Mutating a nanobody against a bacterial GP-PDE domain-containing protein

The target was a bacterial GP-PDE domain-containing protein: MALPRVDLPRLMAHRGLSAHAPENTLAAIRAAHAAGFEWVELDVQLLGDGTPVIWHDPGMRRCSDGRGKLSKLRLEQAREFDVGAWFADGFRGERMATLDETLAVMAELGMGLNLELKVARGRDPEALAESAIPRLLEALPYERRLVSSFSPAALEHSRSLADASSLALGVLCESLPRGWQAQVDAIQAYSIHCDWKRLKEKRARQISEAGIALLCYTANDPLAFKSRWDWGVAGVISDDPGRFIAAGISQQ

The starting nanobody, numbered sequentially like the target, was: QVQLVESGGGSVQAGGSLRLSCAASGRTFDIIWLAWFRQAPGKERENVAVINDILGITYYAESVKGRFTISRDNAKNTVYLQMNSLKPEDTAVYYCAALEGHRRDDPGPDDFDYWGQGTQVTVSS

Predicted structure:
Amino acid sequence: MALPRVDLPRLMAHRGLSAHAPENTLAAIRAAHAAGFEWVELDVQLLGDGTPVIWHDPGMRRCSDGRGKLSKLRLEQAREFDVGAWFADGFRGERMATLDETLAVMAELGMGLNLELKVARGRDPEALAESAIPRLLEALPYERRLVSSFSPAALEHSRSLADASSLALGVLCESLPRGWQAQVDAIQAYSIHCDWKRLKEKRARQISEAGIALLCYTANDPLAFKSRWDWGVAGVISDDPGRFIAAGISQQ
Amino acid sequence: QVQLVESGGGSVQAGGSLRLSCAASGRTFDIIWLAWFRQAPGKERENVAVINDILGITYYAESVKGRFTISRDNAKNTVYLQMNSLKPEDTAVYYCAALEGHRRDDPGPDDFDYWGQGTQVTVSS
Repeated sequence: MALPRVDLPRLMAHRGLSAHAPENTLAAIRAAHAAGFEWVELDVQLLGDGTPVIWHDPGMRRCSDGRGKLSKLRLEQAREFDVGAWFADGFRGERMATLDETLAVMAELGMGLNLELKVARGRDPEALAESAIPRLLEALPYERRLVSSFSPAALEHSRSLADASSLALGVLCESLPRGWQAQVDAIQAYSIHCDWKRLKEKRARQISEAGIALLCYTANDPLAFKSRWDWGVAGVISDDPGRFIAAGISQQ
Repeated sequence: QVQLVESGGGSVQAGGSLRLSCAASGRTFDIIWLAWFRQAPGKERENVAVINDILGITYYAESVKGRFTISRDNAKNTVYLQMNSLKPEDTAVYYCAALEGHRRDDPGPDDFDYWGQGTQVTVSS
């Protein structure tokens, strides 16, 4: 029984258009849309009060004027921080986006979402999936949603909440393990997402021939990446996907 | 649909400058990316510069970085290529190209939907 098609593009904006706007913000999502990209990848985590928010790091320091760990914050505290000025003055006043706000924008713009369940050390992958999955299912249609994670527990729990005809799952890894087929089969994965620099031609062709979508992250150099298209890679997750447009790569 | 008309080509001595213009007309509100390509005799067409029509984001071929500037006129559907410090290797036919965003149709393998007829640039030593 074949899985329904997800409308995956060749080019997906990593954390939004993150080379040109502050990562994992509504501004970065809107910039991706304005640049003509149809899909973004975003990271979701829980605050200390259980609110799902779009954020990559376990702490506030790198991408905001805030300090402290995400796991110690309530939403009201997190929303006091500026999450845009670190990137450029033009983004001053940007606030941490909740998953609910993000999904509303994605639905308004008709965009597709690769939502990474980001499980920081010591955090509960099942709680994250319980919070994120029902919201995603309500907000976006099947063909415009995909959930990915490095956490087998997060993926297993996500599958327990939604069957393969309702939710496509992607397995994230750095290097593709020899037992990749078992991992895919265990959760009926739609896709595999791996580090493009660690991908070998033989493995890429095996995945493509098996009918599994192979995505590569984080690919920012179209010339260095070029041969991987011939190996059957379905798409890239890029901080600067406009570079691929300039190199003549169709979005599809 | 969309028509692109290049102008500003011509002959110049090495070290000189030229400014190319590309006027877009027709159904231009869906155009997201505008580009300049060039093709020298006996060579494949190559991208020179690209600009995102909405955000103003630019990309350049390594061979022209620091010498060429792509820009747009906010009031018009016109894109420019300012070419400075020209070299004989820059001799080519220059083409303007445009790409629509948010297409529902499955496009071919080439990214750009619309092309101009080209304008000749000749750089003599």

All structures and binding effects here were predicted by computation, not measured.

The first mutant carried L55I, I57L, H102N and F112L. In the binder's CDR2, L55 had rested on target A31, A34 and A35, and I57 on target H20. In CDR3, H102 had met target H33 and G36, while F112 grazed target I245. Predicted binding after these mutations was greatly reduced. No reliable binding position emerged, so contacts could not explain the loss.

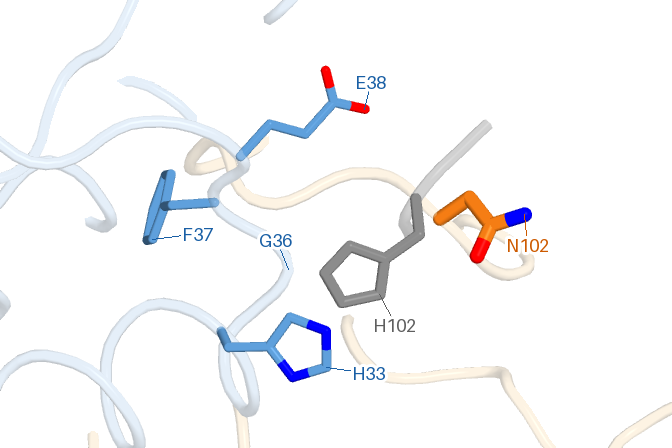
H102N overlaid on the earlier pose, with the old side chain gray, the new one orange and target H33, G36, F37 and E38 blue. Dashes in these pictures mark polar contacts in a single prediction; some don't hold up in repeat predictions, and the text doesn't count them.

Again from the starting design came H102L and P107L, replacing the histidine against target H33 and G36 and a proline that brushed target Q252. Modelled engagement of the target waned sharply. The complex was uncertain, though losing a polar ring and a rigid proline may have altered CDR3.

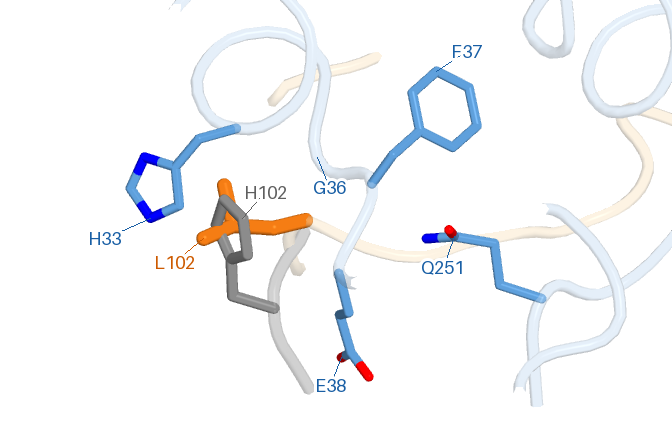
H102L overlaid on the earlier pose, near target H33, G36 and E38.

The next mutant changed the same histidine by H102R and added D106Y, at a CDR3 position without lasting target contact. The pair appeared to impair predicted binding severely. Neither new side chain could be placed with confidence, leaving the cause open.

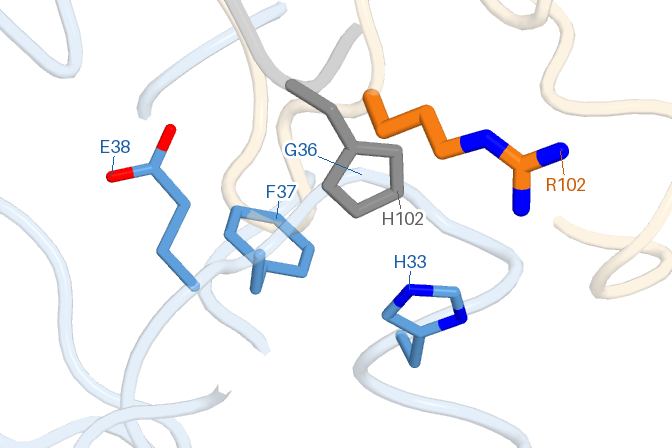
H102R on the earlier pose, beside target H33, G36 and E38.

H102R then came with I32F, E100N and R104S. In CDR1, I32 had leaned on target A35, while binder E100 and R104 had no regular partners. With these mutations, expected affinity fell steeply. There was no dependable structure to interpret, and the starting design remained the running best.

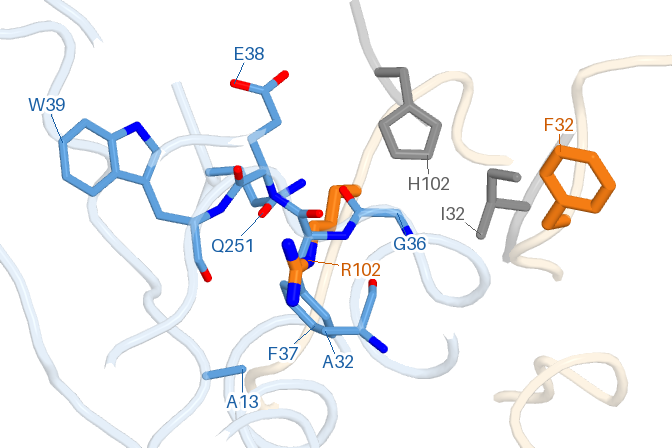
H102R and I32F on the earlier pose, with target A32, G36, F37 and E38.

Another mutant paired H102R with G101P, changing the histidine on target H33 and G36 and the neighbouring glycine, which had no stable contact. Predicted binding improved, and this became the running best. P101 found no steady partner, R102 only brushed target G36 and E38, and binder W33 lost its packing against target A35, so the contacts did not explain the gain. Proline restricts the backbone far more than glycine does, and may have held CDR3 in a useful shape, but it was not tested alone.

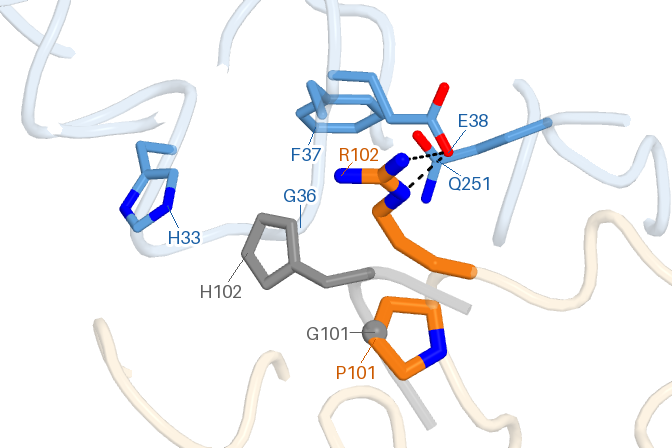
G101P and H102R, with target H33, G36, F37 and E38.

On that new background came V50L, I57L, P101D and R103L. Binder V50 had sat against target A246 and I57 against target H20, while the other two lacked lasting contacts. Computed engagement dropped heavily. The binder had no trustworthy placement; removing the proline or reshaping the CDR2 contacts could each have contributed.

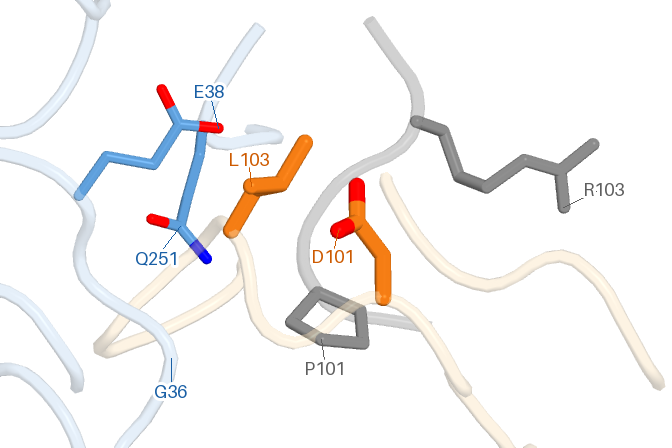
R103L and P101D overlaid on the earlier pose, near target G36, E38 and Q251.

I32Y and R104L replaced binder residues that had touched target A35 and D7, respectively. Together they appeared to weaken predicted binding greatly. No clear pose resulted. Tyrosine may have been too bulky beside target A35, although the lost arginine could also have mattered.

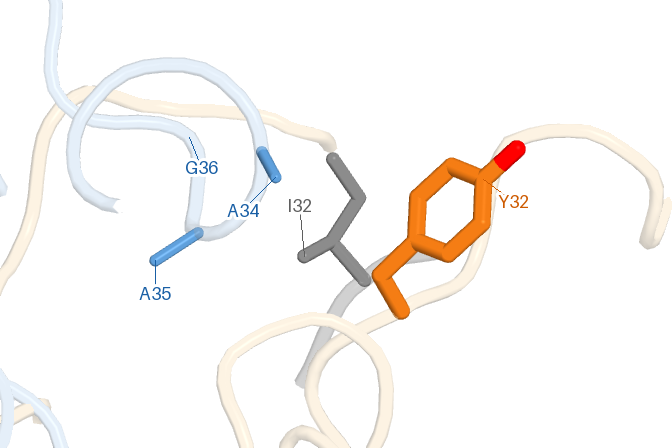
I32Y on the earlier pose, beside target A34, A35 and G36.

I32P and I57F exchanged the isoleucines lying on target A35 and H20. Expected affinity fell far below that of the running best. The binder shifted, with P32 on target A35 and G36, and F57 on target A246 instead of H20. Binder W33 and V50 gained target I249, but W33 left target F37 and G242, and V50 left target A246. The new contacts probably did not make up for unseating the tryptophan.

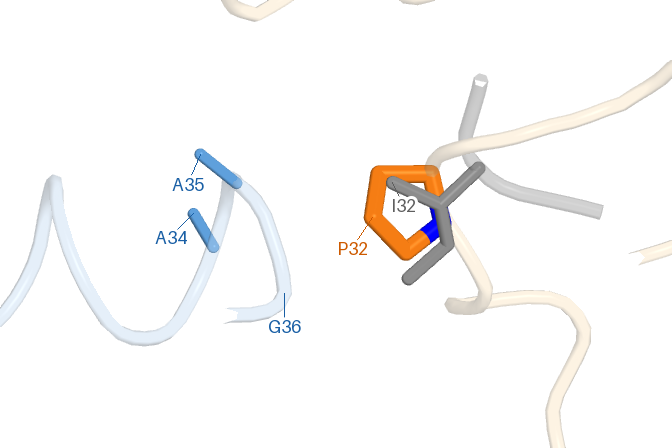
I32P, with target A34, A35 and G36.

The next mutant combined I32M, W33V, V50W and R102E. Binder W33 had hydrogen-bonded to the backbone of target A35 and nestled against target F37, G242 and I245. I32 and V50 had touched target A35 and A246, and R102 had skimmed target G36 and E38. Predicted binding was much reduced. No convincing complex formed, but valine cannot supply tryptophan's side-chain hydrogen bond, and glutamate might have been repelled by target E38.

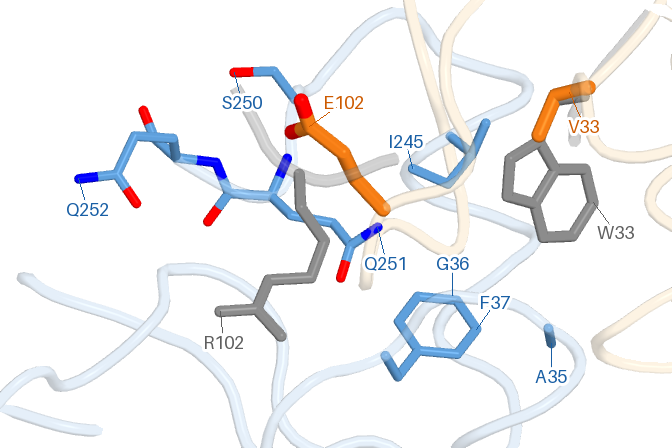
R102E and W33V on the earlier pose, with target A35, G36, F37 and I245.

Then came I32T, L55A, P101G and R104T. Binder I32 and L55 had covered the target's helical alanines, A31, A34 and A35, while R104 met target D7 and P101 had no steady partner. Modelled engagement weakened drastically. The pose was unresolved; plausibly, smaller side chains covered the alanines poorly and glycine loosened CDR3.

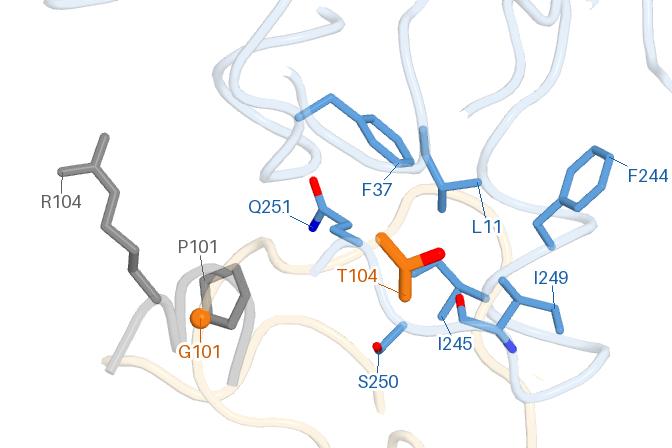
R104T and P101G on the earlier pose, near target L11, F37, I245 and I249.

I32H and L55Y put rings at the two binder positions on that same alanine patch. They appeared to impair predicted binding severely. Yet H32 met target G36, Y55 kept the alanines and added target L17, and binder N52 gained a hydrogen bond to the backbone of target A35. These contacts did not account for the loss, though the patch may prefer aliphatic side chains to more polar rings.

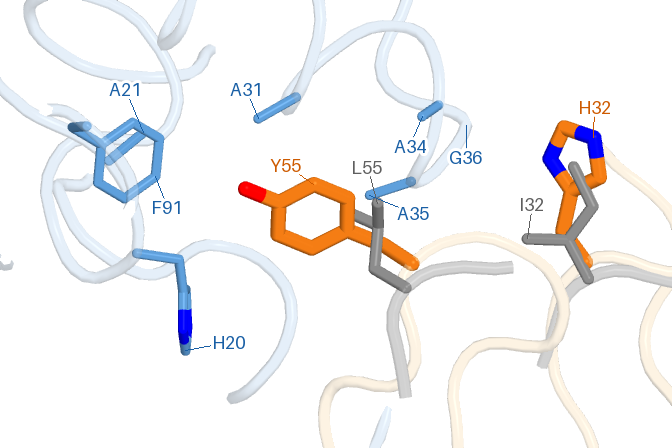
L55Y and I32H, with target A31, A34, A35 and G36.

Another mutant carried N52L, R104W, P109V and D110E. Binder D110 had formed a salt bridge with target R10, and R104 had lain on target D7. N52 had only grazed target A34 and A35, and P109 target S250. With this set, expected affinity fell sharply. The binder took a different pose, with W104 against target F150, P152, L155 and nearby residues, and the salt bridge was gone. The tryptophan may have favored another hydrophobic patch at the expense of the original interface.

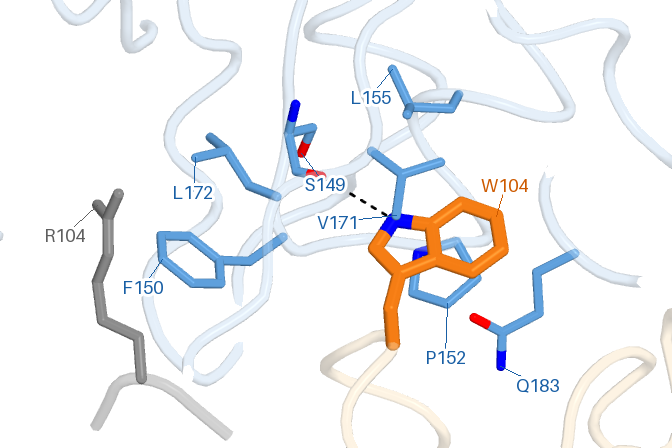
R104W among target S149, F150, P152 and L155, with the old binder overlaid on the new pose.

W33Y, R104S, P107I and D110E followed. These replaced the tryptophan on target A35, F37, G242 and I245, the arginine on target D7, the proline near target Q252 and the aspartate paired with target R10. Predicted binding was greatly diminished. In a shifted pose, Y33 kept the backbone hydrogen bond and target I245 but lost F37 and G242. S104 and I107 held nothing steadily, and E110 merely brushed target G248. The smaller ring probably filled its site less well, and keeping the negative charge did not preserve the salt bridge.

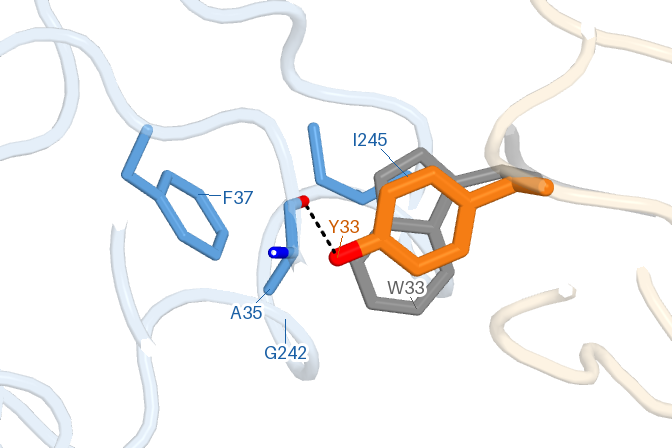
W33Y, with target A35, F37, G242 and I245.

I31T, E100N, D106Y and F112W changed binder positions with no lasting contact, apart from F112's light touch on target I245. Modelled engagement intensified greatly, and this became the running best. The pose shifted, and Y106 settled against target R10, L11, W229, F244 and I249. W112 packed against target I245, and binder R102 gained a hydrogen bond to the backbone of target H33, while T31 and N100 stayed free. Aromatic cover of a largely hydrophobic surface was a likely reason, though no mutation was isolated. D106Y and E100N had each appeared in much poorer mutants lacking P101, so their setting probably mattered.

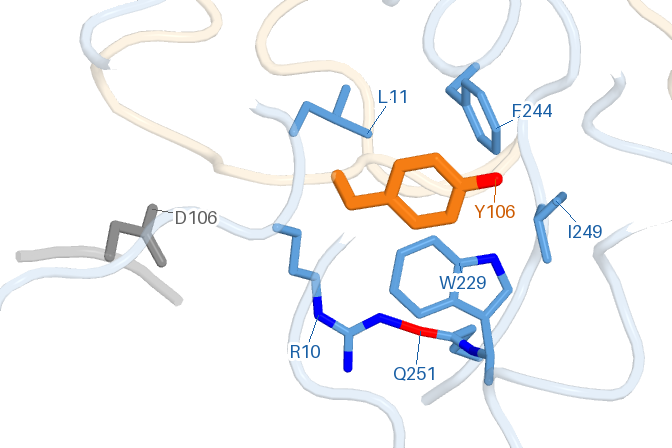
D106Y among target R10, L11, W229, F244 and I249, with the old binder overlaid on the new pose.

That design then received I57Y, R102G, P107A and G108A. Binder I57 had touched target H20, and R102 target H33, G36 and E38, while P107 and G108 skirted the target loop around G248 and I249. The mutations appeared to impair predicted binding heavily. No reliable pose remained, but losing the arginine's hydrogen bond, reshaping CDR3 or crowding target H20 could have been responsible.

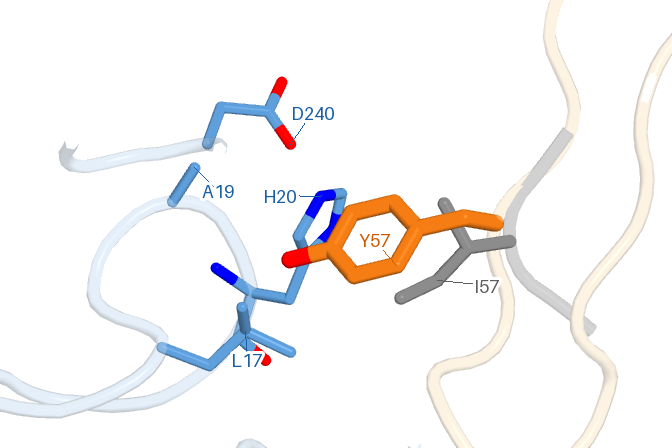
I57Y on the earlier pose, near target L17, A19, H20 and D240.

The best design overall therefore carried I31T, E100N, G101P, H102R, D106Y and F112W, and was predicted to bind far better than the start: QVQLVESGGGSVQAGGSLRLSCAASGRTFDTIWLAWFRQAPGKERENVAVINDILGITYYAESVKGRFTISRDNAKNTVYLQMNSLKPEDTAVYYCAALNPRRRDYPGPDDWDYWGQGTQVTVSS

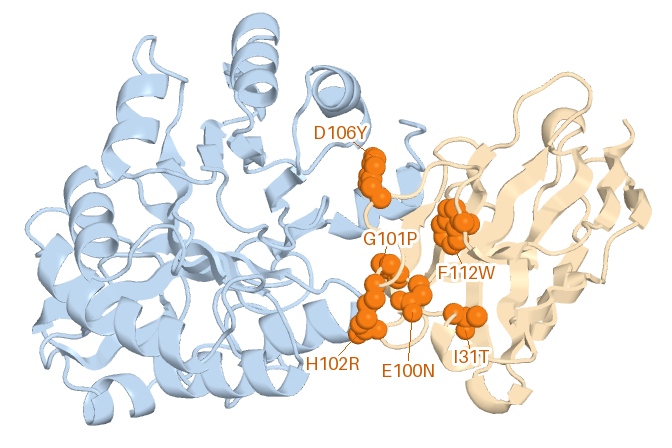
The final complex, with the target pale blue, the binder pale orange and the side chains that differ from the start as orange spheres.

So what did this target want from a binder? The predictions favored tryptophan at binder position 33, bonded to the backbone of target A35 and lying against target F37, G242 and I245. Around it they favored the aliphatic I32 and L55 on the alanine patch, V50 on target A246 and I57 on target H20. Binder Y59, never varied, hydrogen-bonded to target D240.

In CDR3, they favored proline at 101 together with arginine at 102, beside target G36, and aromatic side chains at 106 and 112, reaching the hydrophobic surface around target F244 and I245. They disfavored mutants that shrank binder W33, put rings at 32, 50, 55 or 57, or removed P101. Because every mutant carried several mutations, those preferences applied to combinations, and a mutation seen in a poor one could still belong in a better one.